# Swapping side chains on a minibinder for a polyketide cyclase

Our target was a polyketide cyclase from a BD1-7 clade bacterium.

Target sequence: MSFTIVHQTDLNCSAETLWNVLSDLEQYPQWNPFVEYCESTKKPGDPIKMKVRIFPMFAQPQTEVIKENEPLKKFSYCMKPLPLGLLSSYRYHQIDTLDDGTIHYTSSFELKGPFSHIVKALMGGLLKKGFTGMFEGATQRALNMAAK

Starting binder: MKKKKTKTAKIVIINKKGEVDEMSIPVKNEKEAKELYETIVSLAEKFKQEPKTVSLYFNGKPVAKITVTPKGKKVKLNKKEKKFLNFLFQNAAH

Backbone model:
Amino acid sequence: MSFTIVHQTDLNCSAETLWNVLSDLEQYPQWNPFVEYCESTKKPGDPIKMKVRIFPMFAQPQTEVIKENEPLKKFSYCMKPLPLGLLSSYRYHQIDTLDDGTIHYTSSFELKGPFSHIVKALMGGLLKKGFTGMFEGATQRALNMAAK
Amino acid sequence: MKKKKTKTAKIVIINKKGEVDEMSIPVKNEKEAKELYETIVSLAEKFKQEPKTVSLYFNGKPVAKITVTPKGKKVKLNKKEKKFLNFLFQNAAH
């Protein structure tokens, strides 16, 4: 049982340009309407501490664990799973370099377990709006940086 | 006393388009199932989304059903609702 949100696009920028946007966590408040605060060493196994604007009325504190940090390729994290497989998450950004030096960017969020459908029913639209805003913010910032 | 089997709460949420989201989880008793249901109903009222029908089944038997209409944006969350969200997001507010 799962709930997944995926965005993807080709971008006319280098992998390094987008990677710098995604990995510079201190700058998230400048472009990211969804993750308003973000702090981590980015080392696999270390925490990533966020404030996430799922609900319009407040930013939800969220601490997850870094899974992958593969420079220019993949950045990911997940919640600590609830017991008995009740709920787990996997969030990743993936950058694939194309033959012409531009990139294909995939942004994915997945919830698994029985609670995933309750989360979908209660706040799925808010989550989709938030992840869309983050995706559009990151891509626009990367394109702006590449044009300079 | 008879050895009990796993007791199950099933919560079914249906939107206006007829799309179904459902969850079945083990619970200790019907009271726990109802408490979970009431929290989910209250959250459904407080989030600005579409109207939804929320049903509770305990061990396959219908227990409750309500159609909820979302309230305005500035509805405050109560302690149970905050605890439930913190549980889901693993933000242990201890």
């Amino acid at each position: 049982m799962s709930f997944t949100i995926v965005h993807q696009t080709d971008l006319n920028c280098s992998a390094e340009t987008l990677w710098n946007v995604l990995s510079d966590l201190e700058q998230y408040p400048q472009w990211n309407p969804f993750v308003e605060y973000c702090e981590s060493t980015k080392k696999p196994g270390d925490p990533i501490k966020m404030k996430v604007r799922i609900f319009p009325m407040f930013a939800q504190p969220q601490t997850e664990v870094i899974k992958e940090n593969e420079p220019l390729k993949k950045f990911s994290y997940c919640m600590k799973p609830l017991p008995l497989g009740l709920l787990s998450s996997y969030r990743y950004h993936q950058i694939d370099t194309l033959d012409d030096g531009t990139i294909h960017y995939t942004s994915s969020f997945e919830l698994k377990g029985p609670f995933s459908h309750i989360v979908k029913a209660l706040m799925g639209g808010l989550l989709k709006k938030g992840f869309t805003g983050m995706f559009e913010g990151a891509t626009q910032r990367a394109l702006n940086m590449a044009a300079k | 006393m008879k050895k009990k089997k796993t007791k199950t709460a099933k919560i079914v949420i249906i939107n206006k388009k007829g799309e179904v989201d459902e969850m079945s989880i083990p619970v200790k008793n019907e009271k726990e199932a109802k408490e979970l249901y009431e929290t989910i109903v209250s959250l459904a009222e407080k989030f600005k989304q579409e109207p939804k029908t929320v049903s509770l089944y305990f061990n396959g038997k219908p227990v409750a059903k309500i159609t909820v209409t979302p309230k305005g944006k500035k509805v405050k969350l109560n302690k149970k609702e905050k605890k439930f969200l913190n549980f889901l997001f693993q933000n242990a507010a201890h």

Every structure and binding effect here was computed, and none was observed experimentally.

## Round 1: K52D and L85A

Scoring K52D with L85A suggested much poorer binding. The binder's Lys52 had hydrogen-bonded to the backbone of target Ala121, which aspartate only grazed. Its Leu85 had rested against target Phe55, while alanine found no lasting partner. The pose shifted, either loss could have mattered, and the starting design remained the running best.

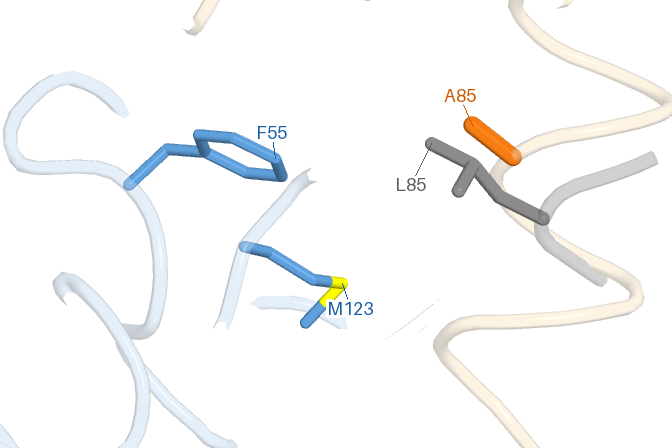
L85A beside target Phe55 and Met123, with the old side chain gray, the new one orange and target residues blue. In every panel, a dashed line is a polar contact in that particular model; a bond that most other predictions lack is treated as absent in the text.

## Round 2: I11V, E22V and F84M

Basically, I11V, E22V and F84M pushed predicted binding sharply downward. The binder's Ile11 and Glu22 had only brushed the target, but its Phe84 had leaned on target Phe115. Losing that aromatic pairing may have hurt, though the variant had no reliable pose to inspect. We dropped it.

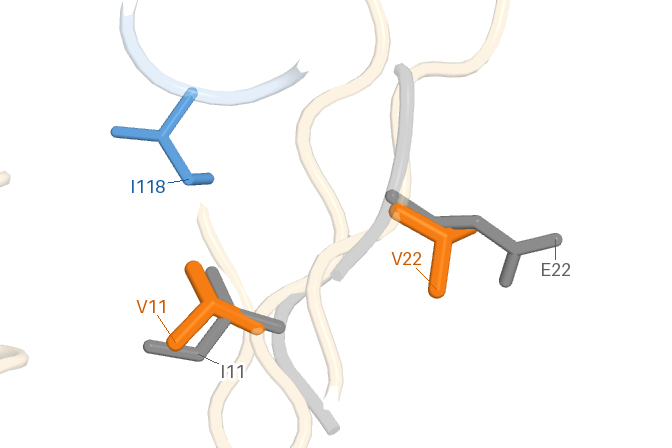
E22V and I11V, with target Ile118.

## Round 3: T39I and L77F

The predicted binding verdict on T39I with L77F: improved. Binder position 39 had no consistent target contact before or after. At 77, leucine had reached target Phe58, whereas phenylalanine reached Phe55 too. An aromatic ring plausibly suited that aromatic loop, although the swap was never tested alone. This pair became the running best.

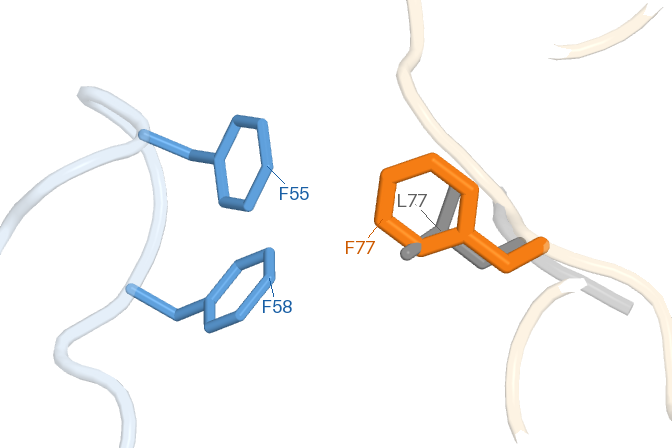
L77F with target Phe55 and Phe58.

## Round 4: F89L and N91Q

Scoring F89L with N91Q pointed to far weaker binding. The binder's Phe89 had touched target Ile54 and Met123 and made a backbone hydrogen bond to Gln62. Leucine kept only Met123, perhaps being too small to span the site. Glutamine at binder position 91 lost asparagine's faint contacts. Neither swap was kept.

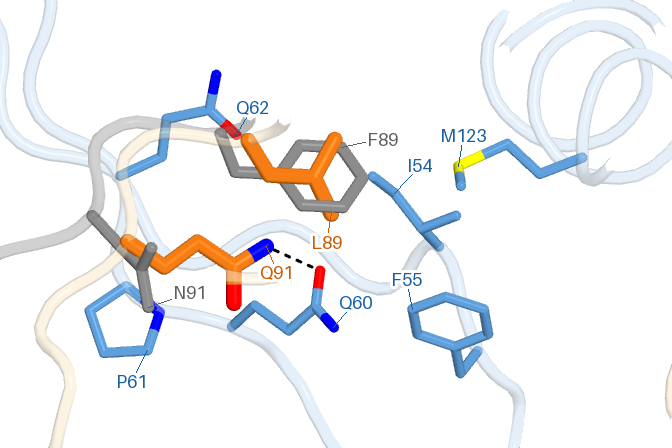
F89L and N91Q among target Ile54, Phe55, Gln60, Pro61, Gln62 and Met123.

## Round 5: I13R and L43I

I13R with L43I drove predicted binding steeply down. The binder's Ile13 had sat against target Ala121, and its Leu43 against target Leu122. A charge or altered branching could have disturbed this greasy surface, but no trustworthy pose emerged to tell us. The running best stood.

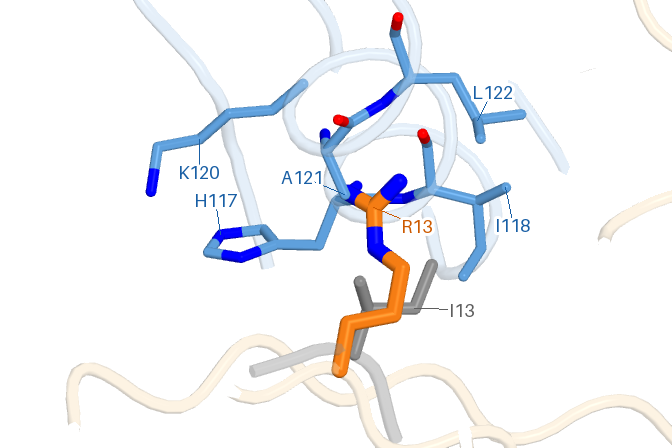
I13R, with the variant laid onto the earlier pose, near target His117, Ile118, Lys120, Ala121 and Leu122.

## Round 6: F47L and K74G

The computed verdict on F47L with K74G: binding improved. Leucine at binder position 47 kept phenylalanine's contacts with target Phe55 and Leu122 but gave up Met123. Binder position 74 had no stable contact either way, so the contacts did not explain the gain. Both swaps joined the running best.

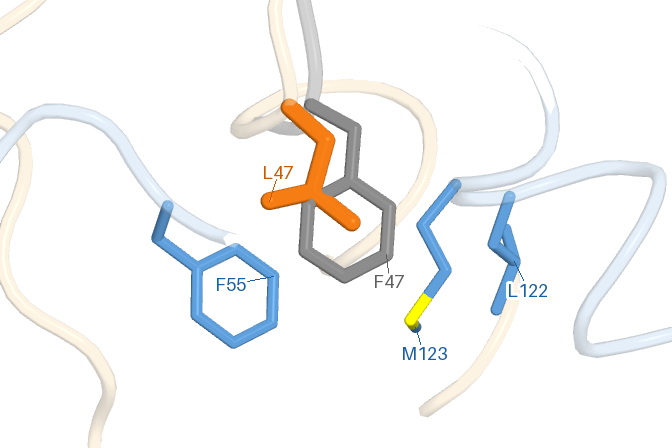
F47L beside target Phe55, Leu122 and Met123.

## Round 7: M23L, I25E and F87M

Scoring M23L, I25E and F87M suggested a large loss of binding. On the binder, Leu23 preserved methionine's contacts. Glu25, however, lost target Leu86 and Pro114, and Met87 lost target Leu82, leaving each with only Phe115. A carboxylate on this nonpolar patch was a plausible cost, as was the missing ring. We discarded all three.

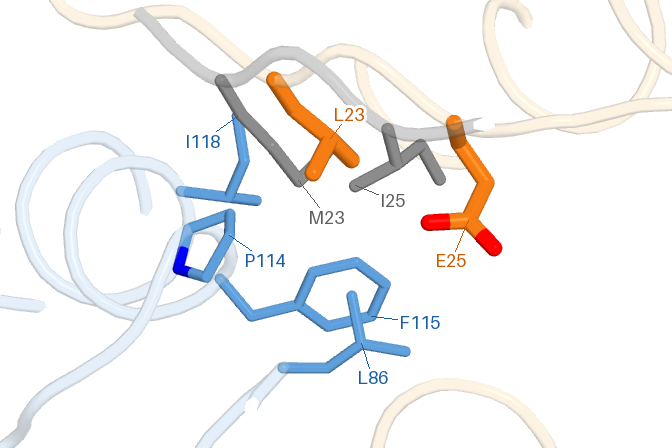
M23L and I25E with target Leu86, Pro114, Phe115 and Ile118.

## Round 8: D21I and Q49M

Basically, D21I with Q49M sent predicted binding far lower. The binder's Asp21 had formed a salt bridge with target Lys120, which uncharged isoleucine could not replace. Its new Met49 settled against target Leu122, Met123 and Leu126, where glutamine had made little contact. That extra packing may have been outweighed by the lost charge pair. Neither swap stayed.

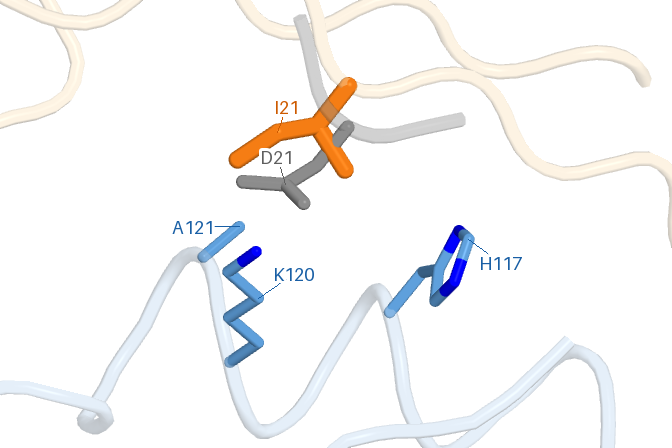
D21I beside target His117, Lys120 and Ala121.

## Round 9: D21W and I40M

The predicted binding verdict on D21W with I40M: much worse. Tryptophan again removed the binder's charged partner for target Lys120, while methionine replaced an isoleucine lying against target Ile118 and Leu122. This fitted a role for the salt bridge, but with two swaps and no dependable pose, the cause stayed uncertain. We kept the running best.

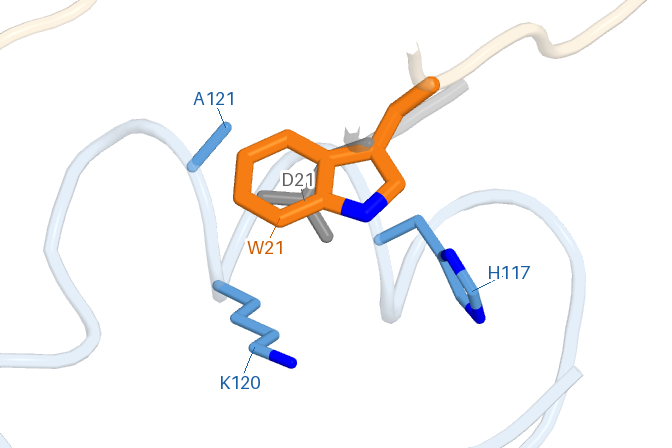
D21W with target His117, Lys120 and Ala121.

## Round 10: L43Q and A93P

Scoring L43Q with A93P indicated far poorer binding. The binder's Leu43 had touched target Leu122, while its Ala93 had no regular partner. No convincing pose resulted, and we dropped the pair. Both replacements of Leu43, one greasy and one polar, had now accompanied large losses, hinting that leucine's shape mattered.

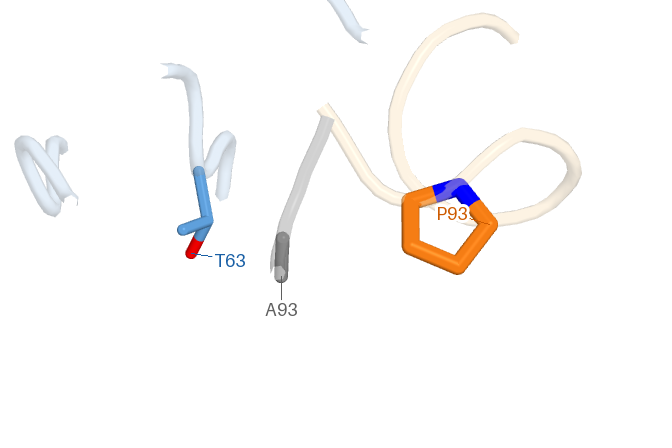
A93P near target Thr63, with the variant laid onto the earlier pose.

## Round 11: F84W and A92L

F84W with A92L pulled predicted binding a long way down. The binder's Trp84 still met target Phe115, and its Leu92 reached target Leu111, Val119, Met123 and Leu127, where alanine had held nothing. But the pose moved, and binder Phe77 and Leu88 lost target Phe55 and Leu87, respectively. The added bulk may have displaced existing packing. Neither swap was retained.

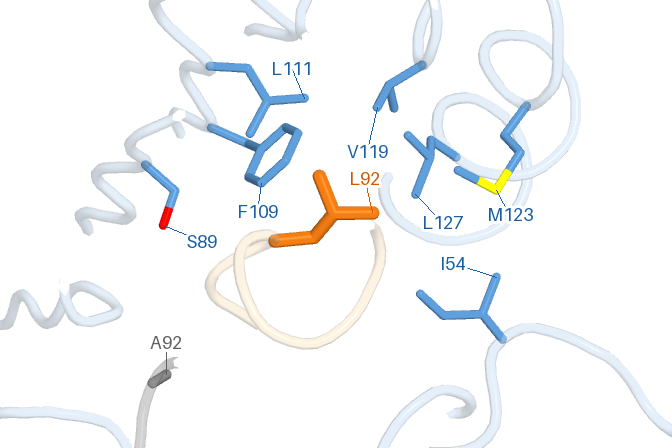
A92L, with the old binder laid onto the new pose, among target residues including Leu111, Val119, Met123 and Leu127.

## Round 12: M23A, S24T and H94N

The modelled verdict on M23A, S24T and H94N: binding improved. The binder's Ala23 kept target Pro114 and Ile118 but released Phe115, and binder positions 24 and 94 still made little or no contact. Elsewhere, binder Ile11 gained target Ile118, Pro26 gained target Leu86, and Lys48 hydrogen-bonded to the backbone of target Ala121. Perhaps the smaller side chain let its neighbors settle closer, though no swap was isolated. This became the running best.

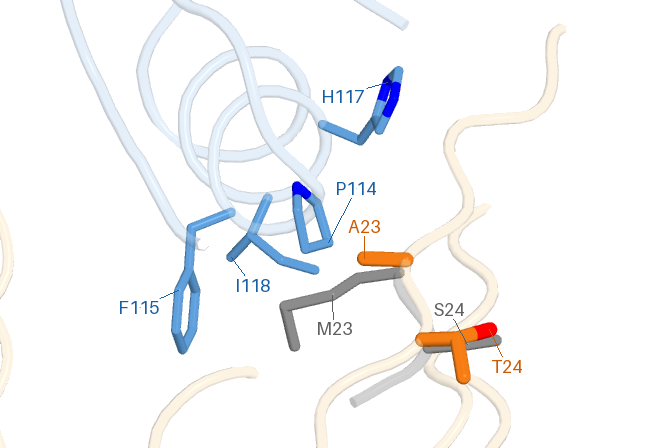
M23A and S24T beside target Pro114, Phe115, His117 and Ile118.

## Round 13: I13L, L85V and L88I

Scoring I13L, L85V and L88I suggested essentially unchanged binding. Each binder position kept its target partners: Ala121 for 13, Phe55 for 85, and Leu87 and Phe115 for 88. These sites apparently tolerated similar aliphatic side chains. The running best stayed.

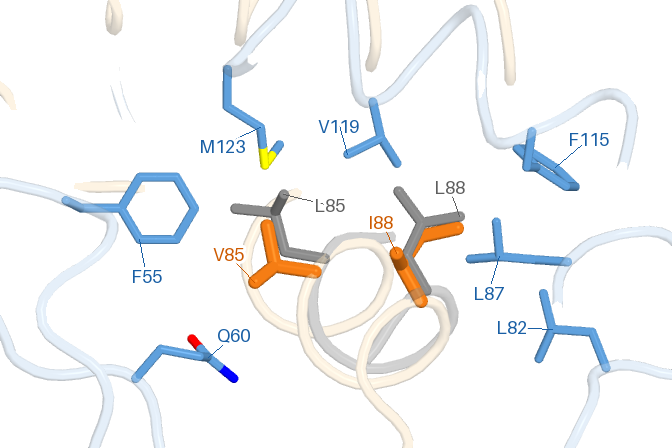
L88I and L85V among target residues including Phe55, Leu87 and Phe115.

## Round 14: K48V, T69I and K73H

Basically, K48V, T69I and K73H left predicted binding about level. Valine lost the hydrogen bond from binder Lys48 to target Ala121, but binder Lys52 picked one up to the same backbone, possibly compensating. Binder positions 69 and 73 had no persistent contacts before or after. We carried nothing forward.

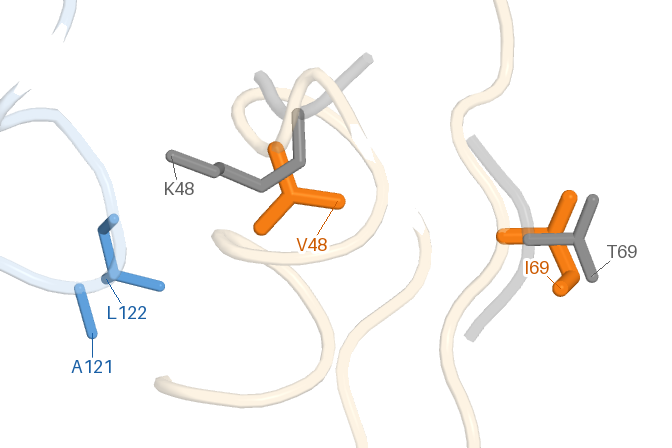
K48V and T69I, with target Ala121 and Leu122.

## Round 15: K73H and A92S

The predicted binding verdict on K73H with A92S: steady. Neither binder position engaged the target consistently with either side chain, which probably explained the indifference. The running best was unchanged.

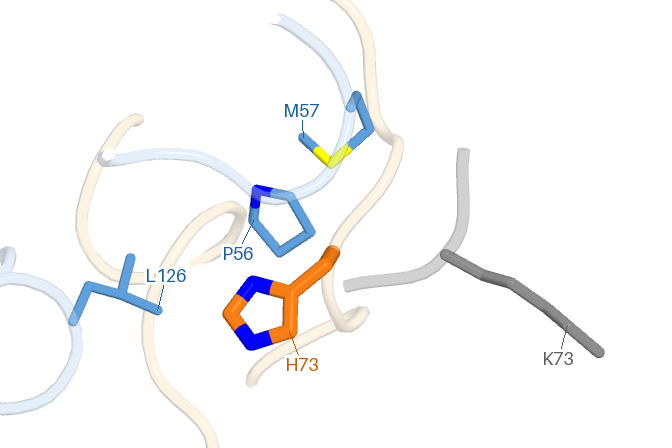
K73H, with the old binder laid onto the new pose, near target Pro56, Met57 and Leu126.

## Round 16: I66V and K73H

Scoring I66V with K73H suggested much the same binding. Again, neither binder position had a lasting target contact. Binder Lys48 lost its hydrogen bond to target Ala121 at no evident cost, and we left both swaps out.

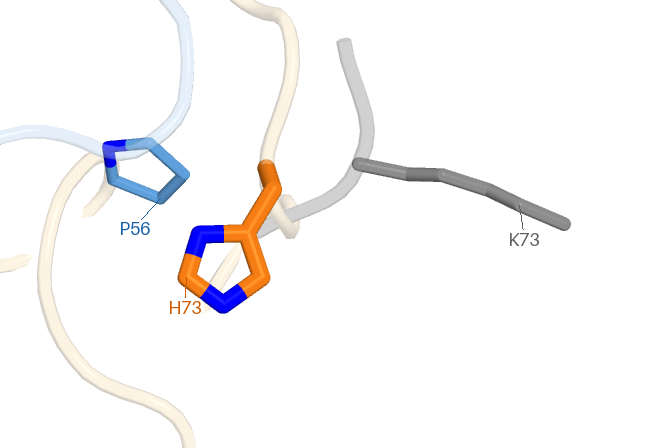
K73H near target Pro56.

## What the target wanted

The overall best came from round 12 and carried M23A, S24T, T39I, F47L, K74G, L77F and H94N. It had a confidently modelled interface and was predicted to bind far better than the starting design.

Final binder: MKKKKTKTAKIVIINKKGEVDEATIPVKNEKEAKELYEIIVSLAEKLKQEPKTVSLYFNGKPVAKITVTPKGKGVKFNKKEKKFLNFLFQNAAN

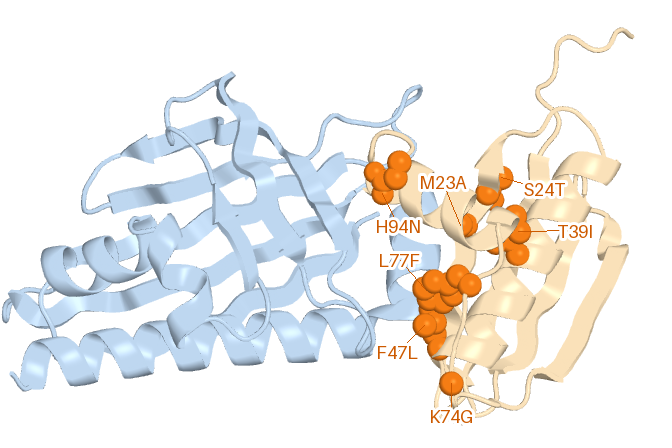
The final complex, target pale blue and binder pale orange, with side chains that differ from the start as orange spheres.

The predictions favored a largely hydrophobic interface, though the swaps came in groups, so each preference remained an inference. The target's helical stretch from Pro114 to Leu122 was covered by the binder's Ile11, Ile13, small Ala23, Ile25, Ile40 and Leu43, with Asp21 supplying a negative charge for target Lys120.

Phenylalanines suited the other main sites: binder 77 against target Phe55 and Phe58, binder 84 and 87 against target Phe115, and binder 89 beside target Ile54 and Gln62. Medium aliphatic side chains served at binder positions 47, 85 and 88.

The predictions argued against charges at binder positions 13 and 25, removing the charge at 21, replacing Leu43 or those phenylalanines, pairing Asp52 with Ala85, and adding bulk at 84 and 92 together. Extra contacts offered no guarantee when established ones were lost.